Q: The target is YjbR, a protein from Hyphomicrobiales: MATSPDDLRRIFLALPGVAESTHHGTMSFMVAKRFLGRIRDEDTVFALRCELDERDFLIEIEPEAFFTTDHYRGYPYVLIRLAAIDAERMAPLVERAWRMAAPKRLIASYDQARAAEG

The starting binder is a nanobody: QVQLVESGGGLVQPGGSLRLSCAASGFNFSAYAMNWVRQPPGKGLEWVSGIEPMEDFTTYADSVEGRFTIIRDNDKKMVYLQMTSLKTEDTAVYYCAKDDPGATLDDEEDLEKISEGQGTQVTVSS

Where do they meet?

A: The site includes the target's basic K33, R34, R49 and R105, along with H23, M30, F35 and an aromatic cluster of H71, Y72, Y75 and Y77. Numbering is sequential along each chain, with no antibody scheme. All structures and effects here come from comparing predicted complexes, and none is measured.

Q: What does D110N do to the starting nanobody?

A: Predicted affinity falls, so the start remains the reference, the best design so far. Binder D110 has no stable target contact here, and the mutant cannot be placed reliably. Losing negative charge near a basic site may matter, but the contacts do not explain the result.

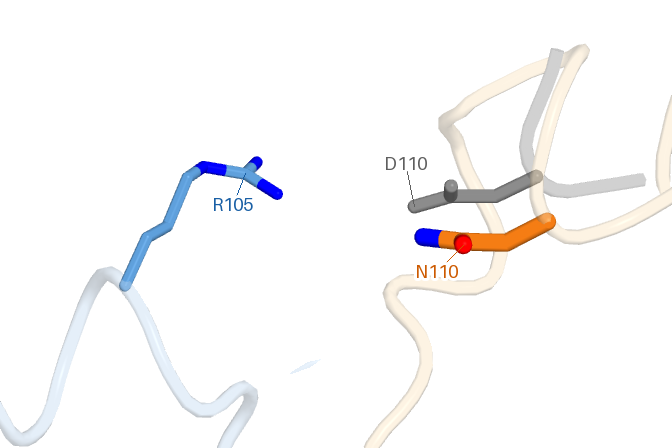
D110N is shown with target R105, with the old side chain in gray, the new one in orange and the target in blue. Only one of the repeated predictions is pictured each time, with dashes for its possible hydrogen bonds; the text goes by what most predictions agree on, which may be fewer bonds.

Q: What about D99Y+G102M+A103F?

A: The predicted effect is strongly negative. In the reference, binder D99 forms a salt bridge with target R34, the backbone of A103 hydrogen-bonds to that arginine, and G102 grazes target P103 and K104. The mutant has no dependable pose, and the loss of the acid cannot be separated from the added bulk.

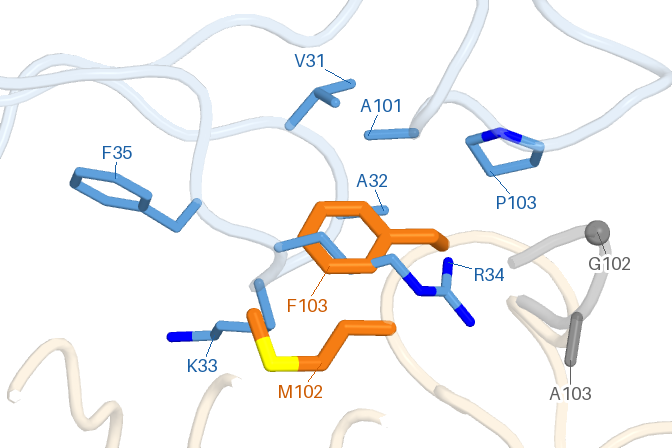
A103F and G102M are overlaid on the earlier design's pose, with target V31 to F35, A101 and P103.

Q: How does T104D fare?

A: It is expected to enhance affinity, and this mutant becomes the reference. Threonine hydrogen-bonds to target R105 and rests against it, whereas aspartate makes a salt bridge with it and contacts target P103. Binder G102 also gains a backbone hydrogen bond with target K104, and binder D106 a salt bridge with target K33. An acid probably suits this positively charged patch.

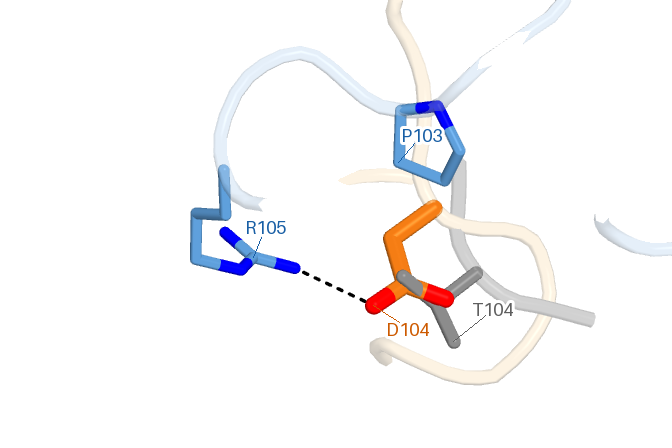
T104D is shown with target P103 and R105.

Q: And A103W?

A: Predicted affinity is about the same, so alanine stays. Both residues hydrogen-bond to target R34 through the backbone, which may be why the larger side chain adds little. Elsewhere, binder P53 loses contact with target P76.

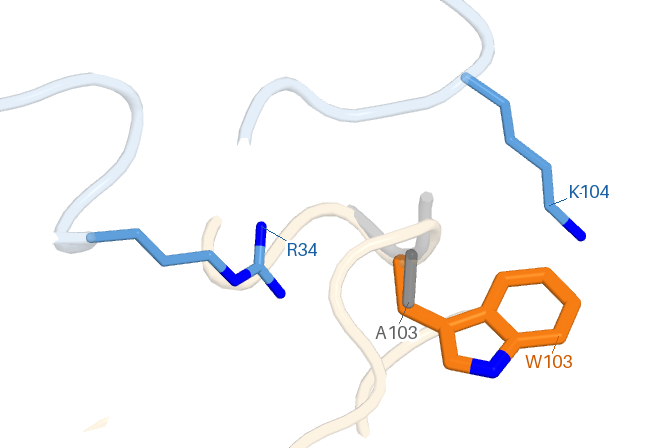
A103W appears beside target R34 and K104.

Q: What happens with S30N?

A: Predicted affinity rises, and S30N joins T104D in the reference. Serine hydrogen-bonds to the backbone of target G74 and lies against target Y75, while asparagine keeps only the tyrosine contact. Binder E55 gains a backbone hydrogen bond to target H23, and binder P53 loses its contact with target P76. The local contacts do not explain the gain, which may be indirect.

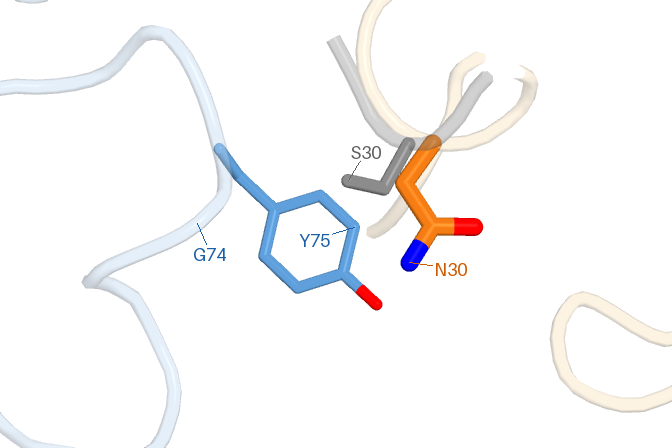
S30N is drawn with target G74 and Y75.

Q: What does L105Q do?

A: It is expected to reduce affinity, so leucine stays. Binder L105 nestles against target K33 and R34, probably along the hydrocarbon parts of their side chains. Glutamine only skims them and target A32. Binder D106 also loses its salt bridge to target K33, and binder D107 and D110 lose their contacts with target R105, suggesting that leucine helps position these acids.

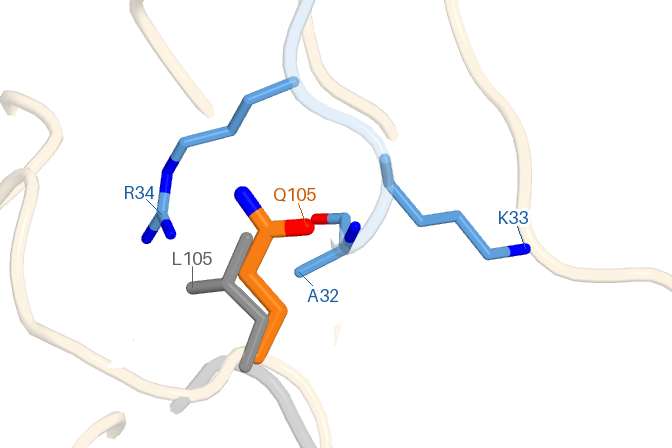
L105Q is shown with target A32, K33 and R34.

Q: How about E52Y?

A: Predicted affinity falls sharply, and the reference stands. Binder E52 lies against target F35, hydrogen-bonds to its backbone and forms a salt bridge with target R49. Tyrosine preserves the F35 interactions and reaches target R34, but cannot replace the charge pair. Although some neighbors gain contacts, binder E55 loses interactions with target H23, F35 and Y72. The missing charge and that disturbance are both plausible causes.

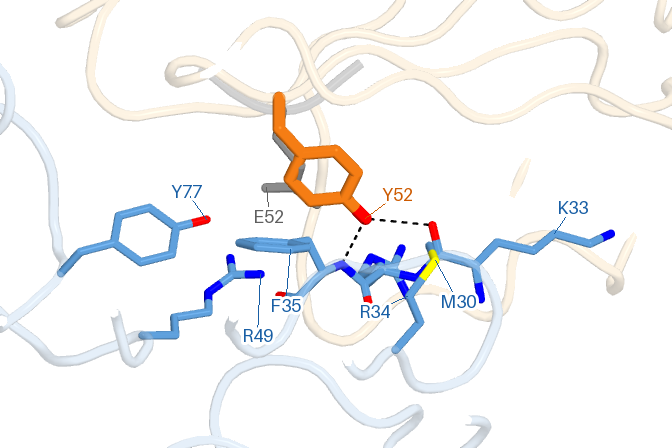
E52Y appears among target M30, K33, R34, F35, R49 and Y77.

Q: What is the effect of L105D?

A: It is expected to reduce affinity greatly and is not kept. Aspartate makes a salt bridge with target K33, but gives up leucine's packing against target K33 and R34. The salt bridges from binder D106 and D110 disappear, as does the backbone hydrogen bond from binder P101 to target R34. Together with L105Q, this suggests that the position needs a hydrophobic side chain despite its basic surroundings.

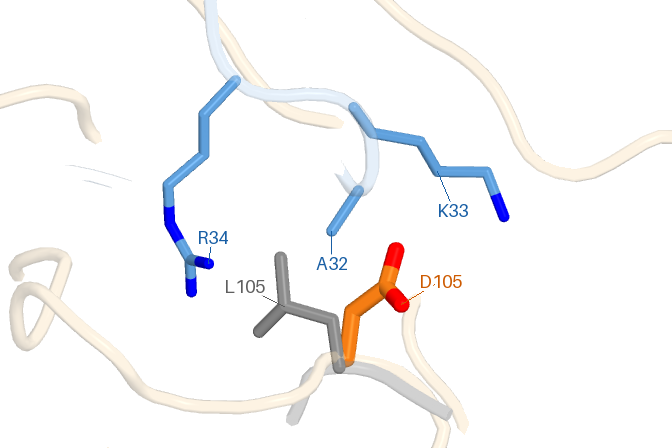
L105D is drawn beside target A32, K33 and R34.

Q: What comes of A31L+M54G+P101G?

A: The predicted effect is strongly positive, and all three substitutions enter the reference. Binder A31 only brushes target P76, while leucine reaches target L52 for a hydrophobic contact. M54G trades packing against target H71, Y72, Y75 and Y77 for a backbone hydrogen bond to H71. P101G gives up a backbone hydrogen bond to target R34, leaving faint contact with it and target M100.

Binder P53 now meets target P76 and hydrogen-bonds through its backbone to target Y77, which binder E55 also touches. Meanwhile, binder E55 and D100 lose backbone hydrogen bonds, and D107 loses packing against target R105. Removing the methionine may let its loop settle closer, but no substitution can be credited alone.

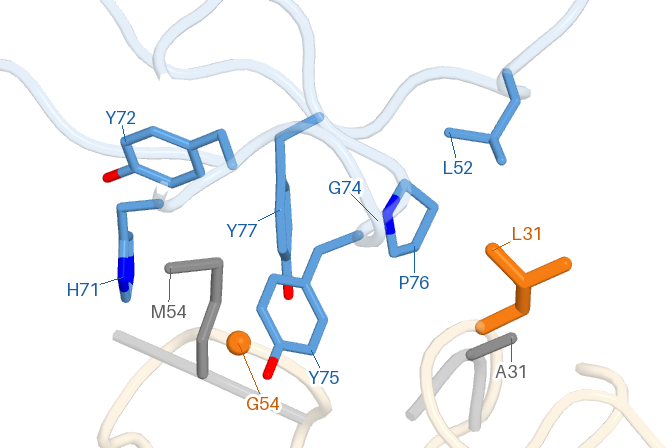
M54G and A31L are shown with target L52, H71, Y72 and G74 to Y77.

Q: And L31F?

A: Predicted affinity falls steeply, so leucine remains. Phenylalanine still contacts target L52 and adds target P76, so the contacts alone do not account for the drop. The rigid ring may simply fit less well.

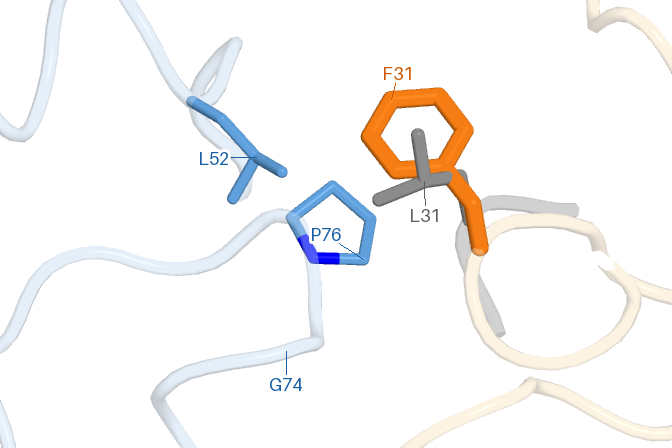
L31F appears with target L52, G74 and P76.

Q: How does D107S compare?

A: The predicted effect is roughly neutral, and the reference keeps aspartate. Binder D107 forms a salt bridge with target R105, whereas serine makes no lasting contact. That bridge may be dispensable because binder D104 and D110 pair with the same arginine.

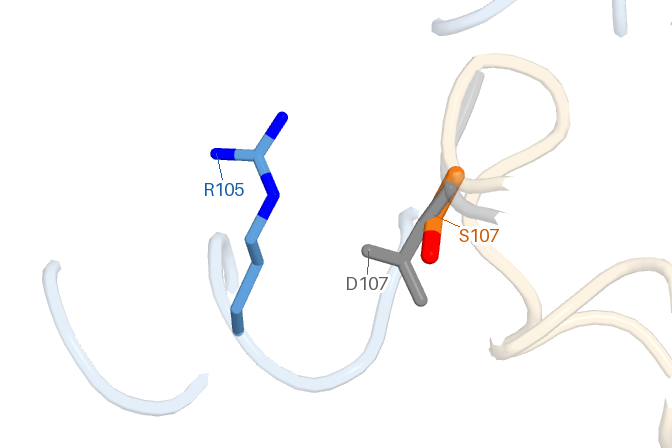
D107S is shown beside target R105.

Q: What about D100E?

A: Predicted affinity hardly moves, and the substitution is not carried forward. Either acid makes only glancing contact with target M100, so the extra length seems to reach nothing useful.

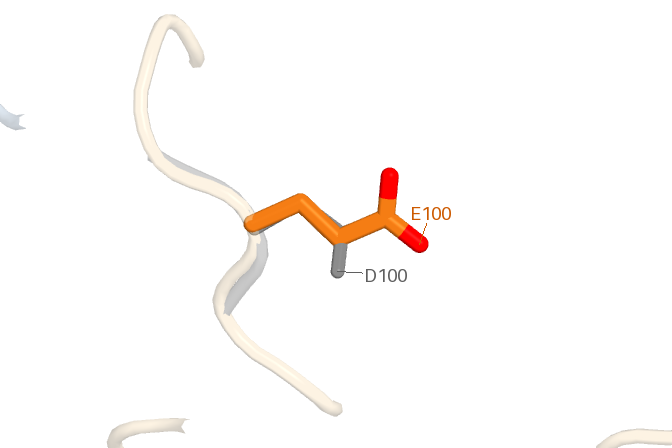
D100E is shown with no target residue close enough to draw.

Q: What does P53V+F57Y+L105Q do?

A: This mutant is expected to reduce affinity substantially and is set aside. Valine keeps proline's interactions with target P76 and Y77 and adds target Y75. Tyrosine, like the phenylalanine it replaces, sits against target H23, M30 and F35. Glutamine again loses leucine's packing, and the salt bridge from binder D106 to target K33 goes too. L105Q probably contributes, given its result alone, but the shares of the other two are unknown.

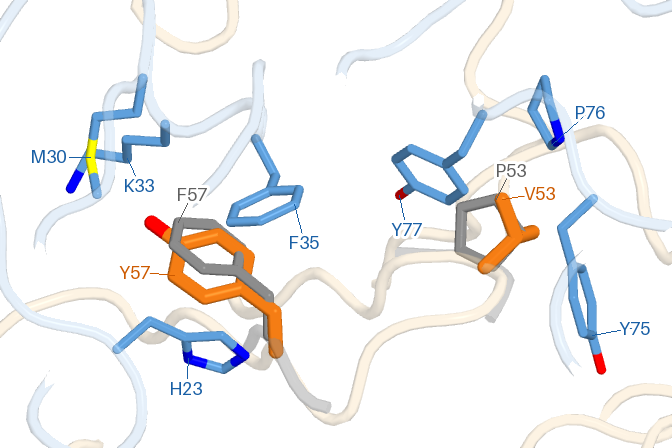
F57Y and P53V are drawn with target H23, M30, K33, F35, Y75, P76 and Y77.

Q: And G54S+G101E+D106G?

A: The predicted effect is large and negative, leaving the reference unchanged. Serine at 54 still hydrogen-bonds to target H71 and also touches target Y75. Glutamate at 101 stays peripheral, like the glycine before it, and D106G removes the salt bridge to target K33. Despite some new contacts elsewhere, binder P53 loses its hydrogen bond to target Y77, and binder E55 loses packing with target F35 and a salt bridge with target R38. A shifted loop, the lost charge pairs or both could be responsible.

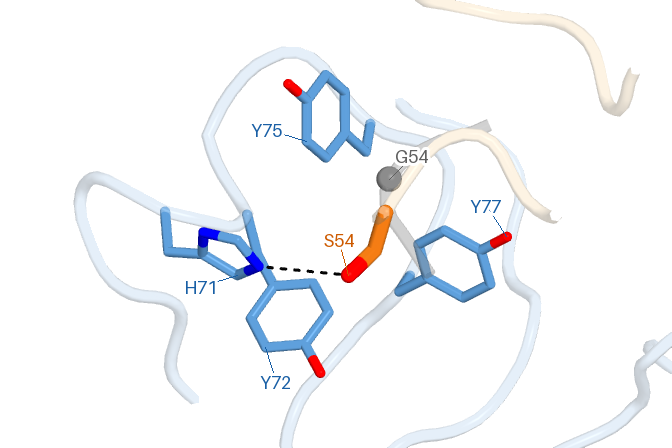
G54S appears with target H71, Y72, Y75 and Y77.

Q: What happens with T59Y?

A: Predicted affinity falls, so threonine is retained. Binder T59 lightly touches target M30 and K33. Tyrosine presses against both and target R34, and hydrogen-bonds to the backbone of target F35. These added contacts do not explain the decline, and they show that touching more of the target need not help.

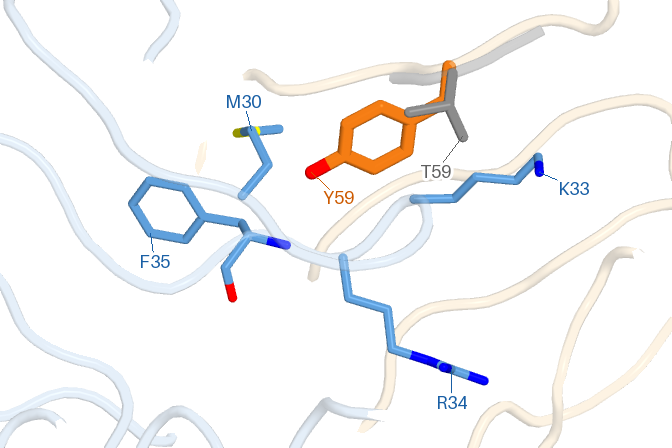
T59Y is shown with target M30, K33, R34 and F35.

Q: Which design ranks highest overall?

A: The one carrying S30N+A31L+M54G+P101G+T104D. Its interface is confidently modelled, and its predicted affinity is far above that of the start.

Its sequence is: QVQLVESGGGLVQPGGSLRLSCAASGFNFNLYAMNWVRQPPGKGLEWVSGIEPGEDFTTYADSVEGRFTIIRDNDKKMVYLQMTSLKTEDTAVYYCAKDDGGADLDDEEDLEKISEGQGTQVTVSS

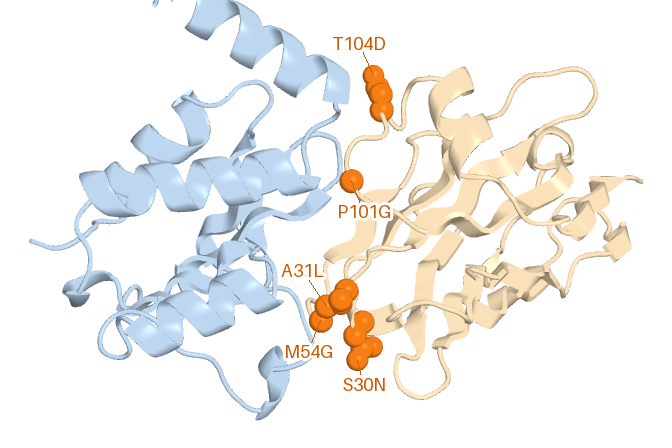
The whole final complex shows the target in pale blue and the binder in pale orange, with side chains that differ from the start as orange spheres.

Q: What does this target want from a binder?

A: The predictions favor well-placed acids facing its basic residues: binder E52 with target R49, binder E55 with target R38, binder D99 with target R34, binder D104 with target R105, and binder D106 with target K33. Single substitutions support E52 and D104 most directly, while D107 appears dispensable.

They also favor leucine at binder position 105, against target K33 and R34, and at 31, against target L52. Binder F57 supplies an aromatic contact with target H23, M30 and F35. Around the target's tyrosine cluster, the preferred binder has N30, P53 and G54, though the evidence for the last two comes only from combined substitutions.

The predictions argue against glutamine or aspartate at binder position 105, neutralizing D110, and aromatic rings at 31, 52 or 59, even where those rings add contacts.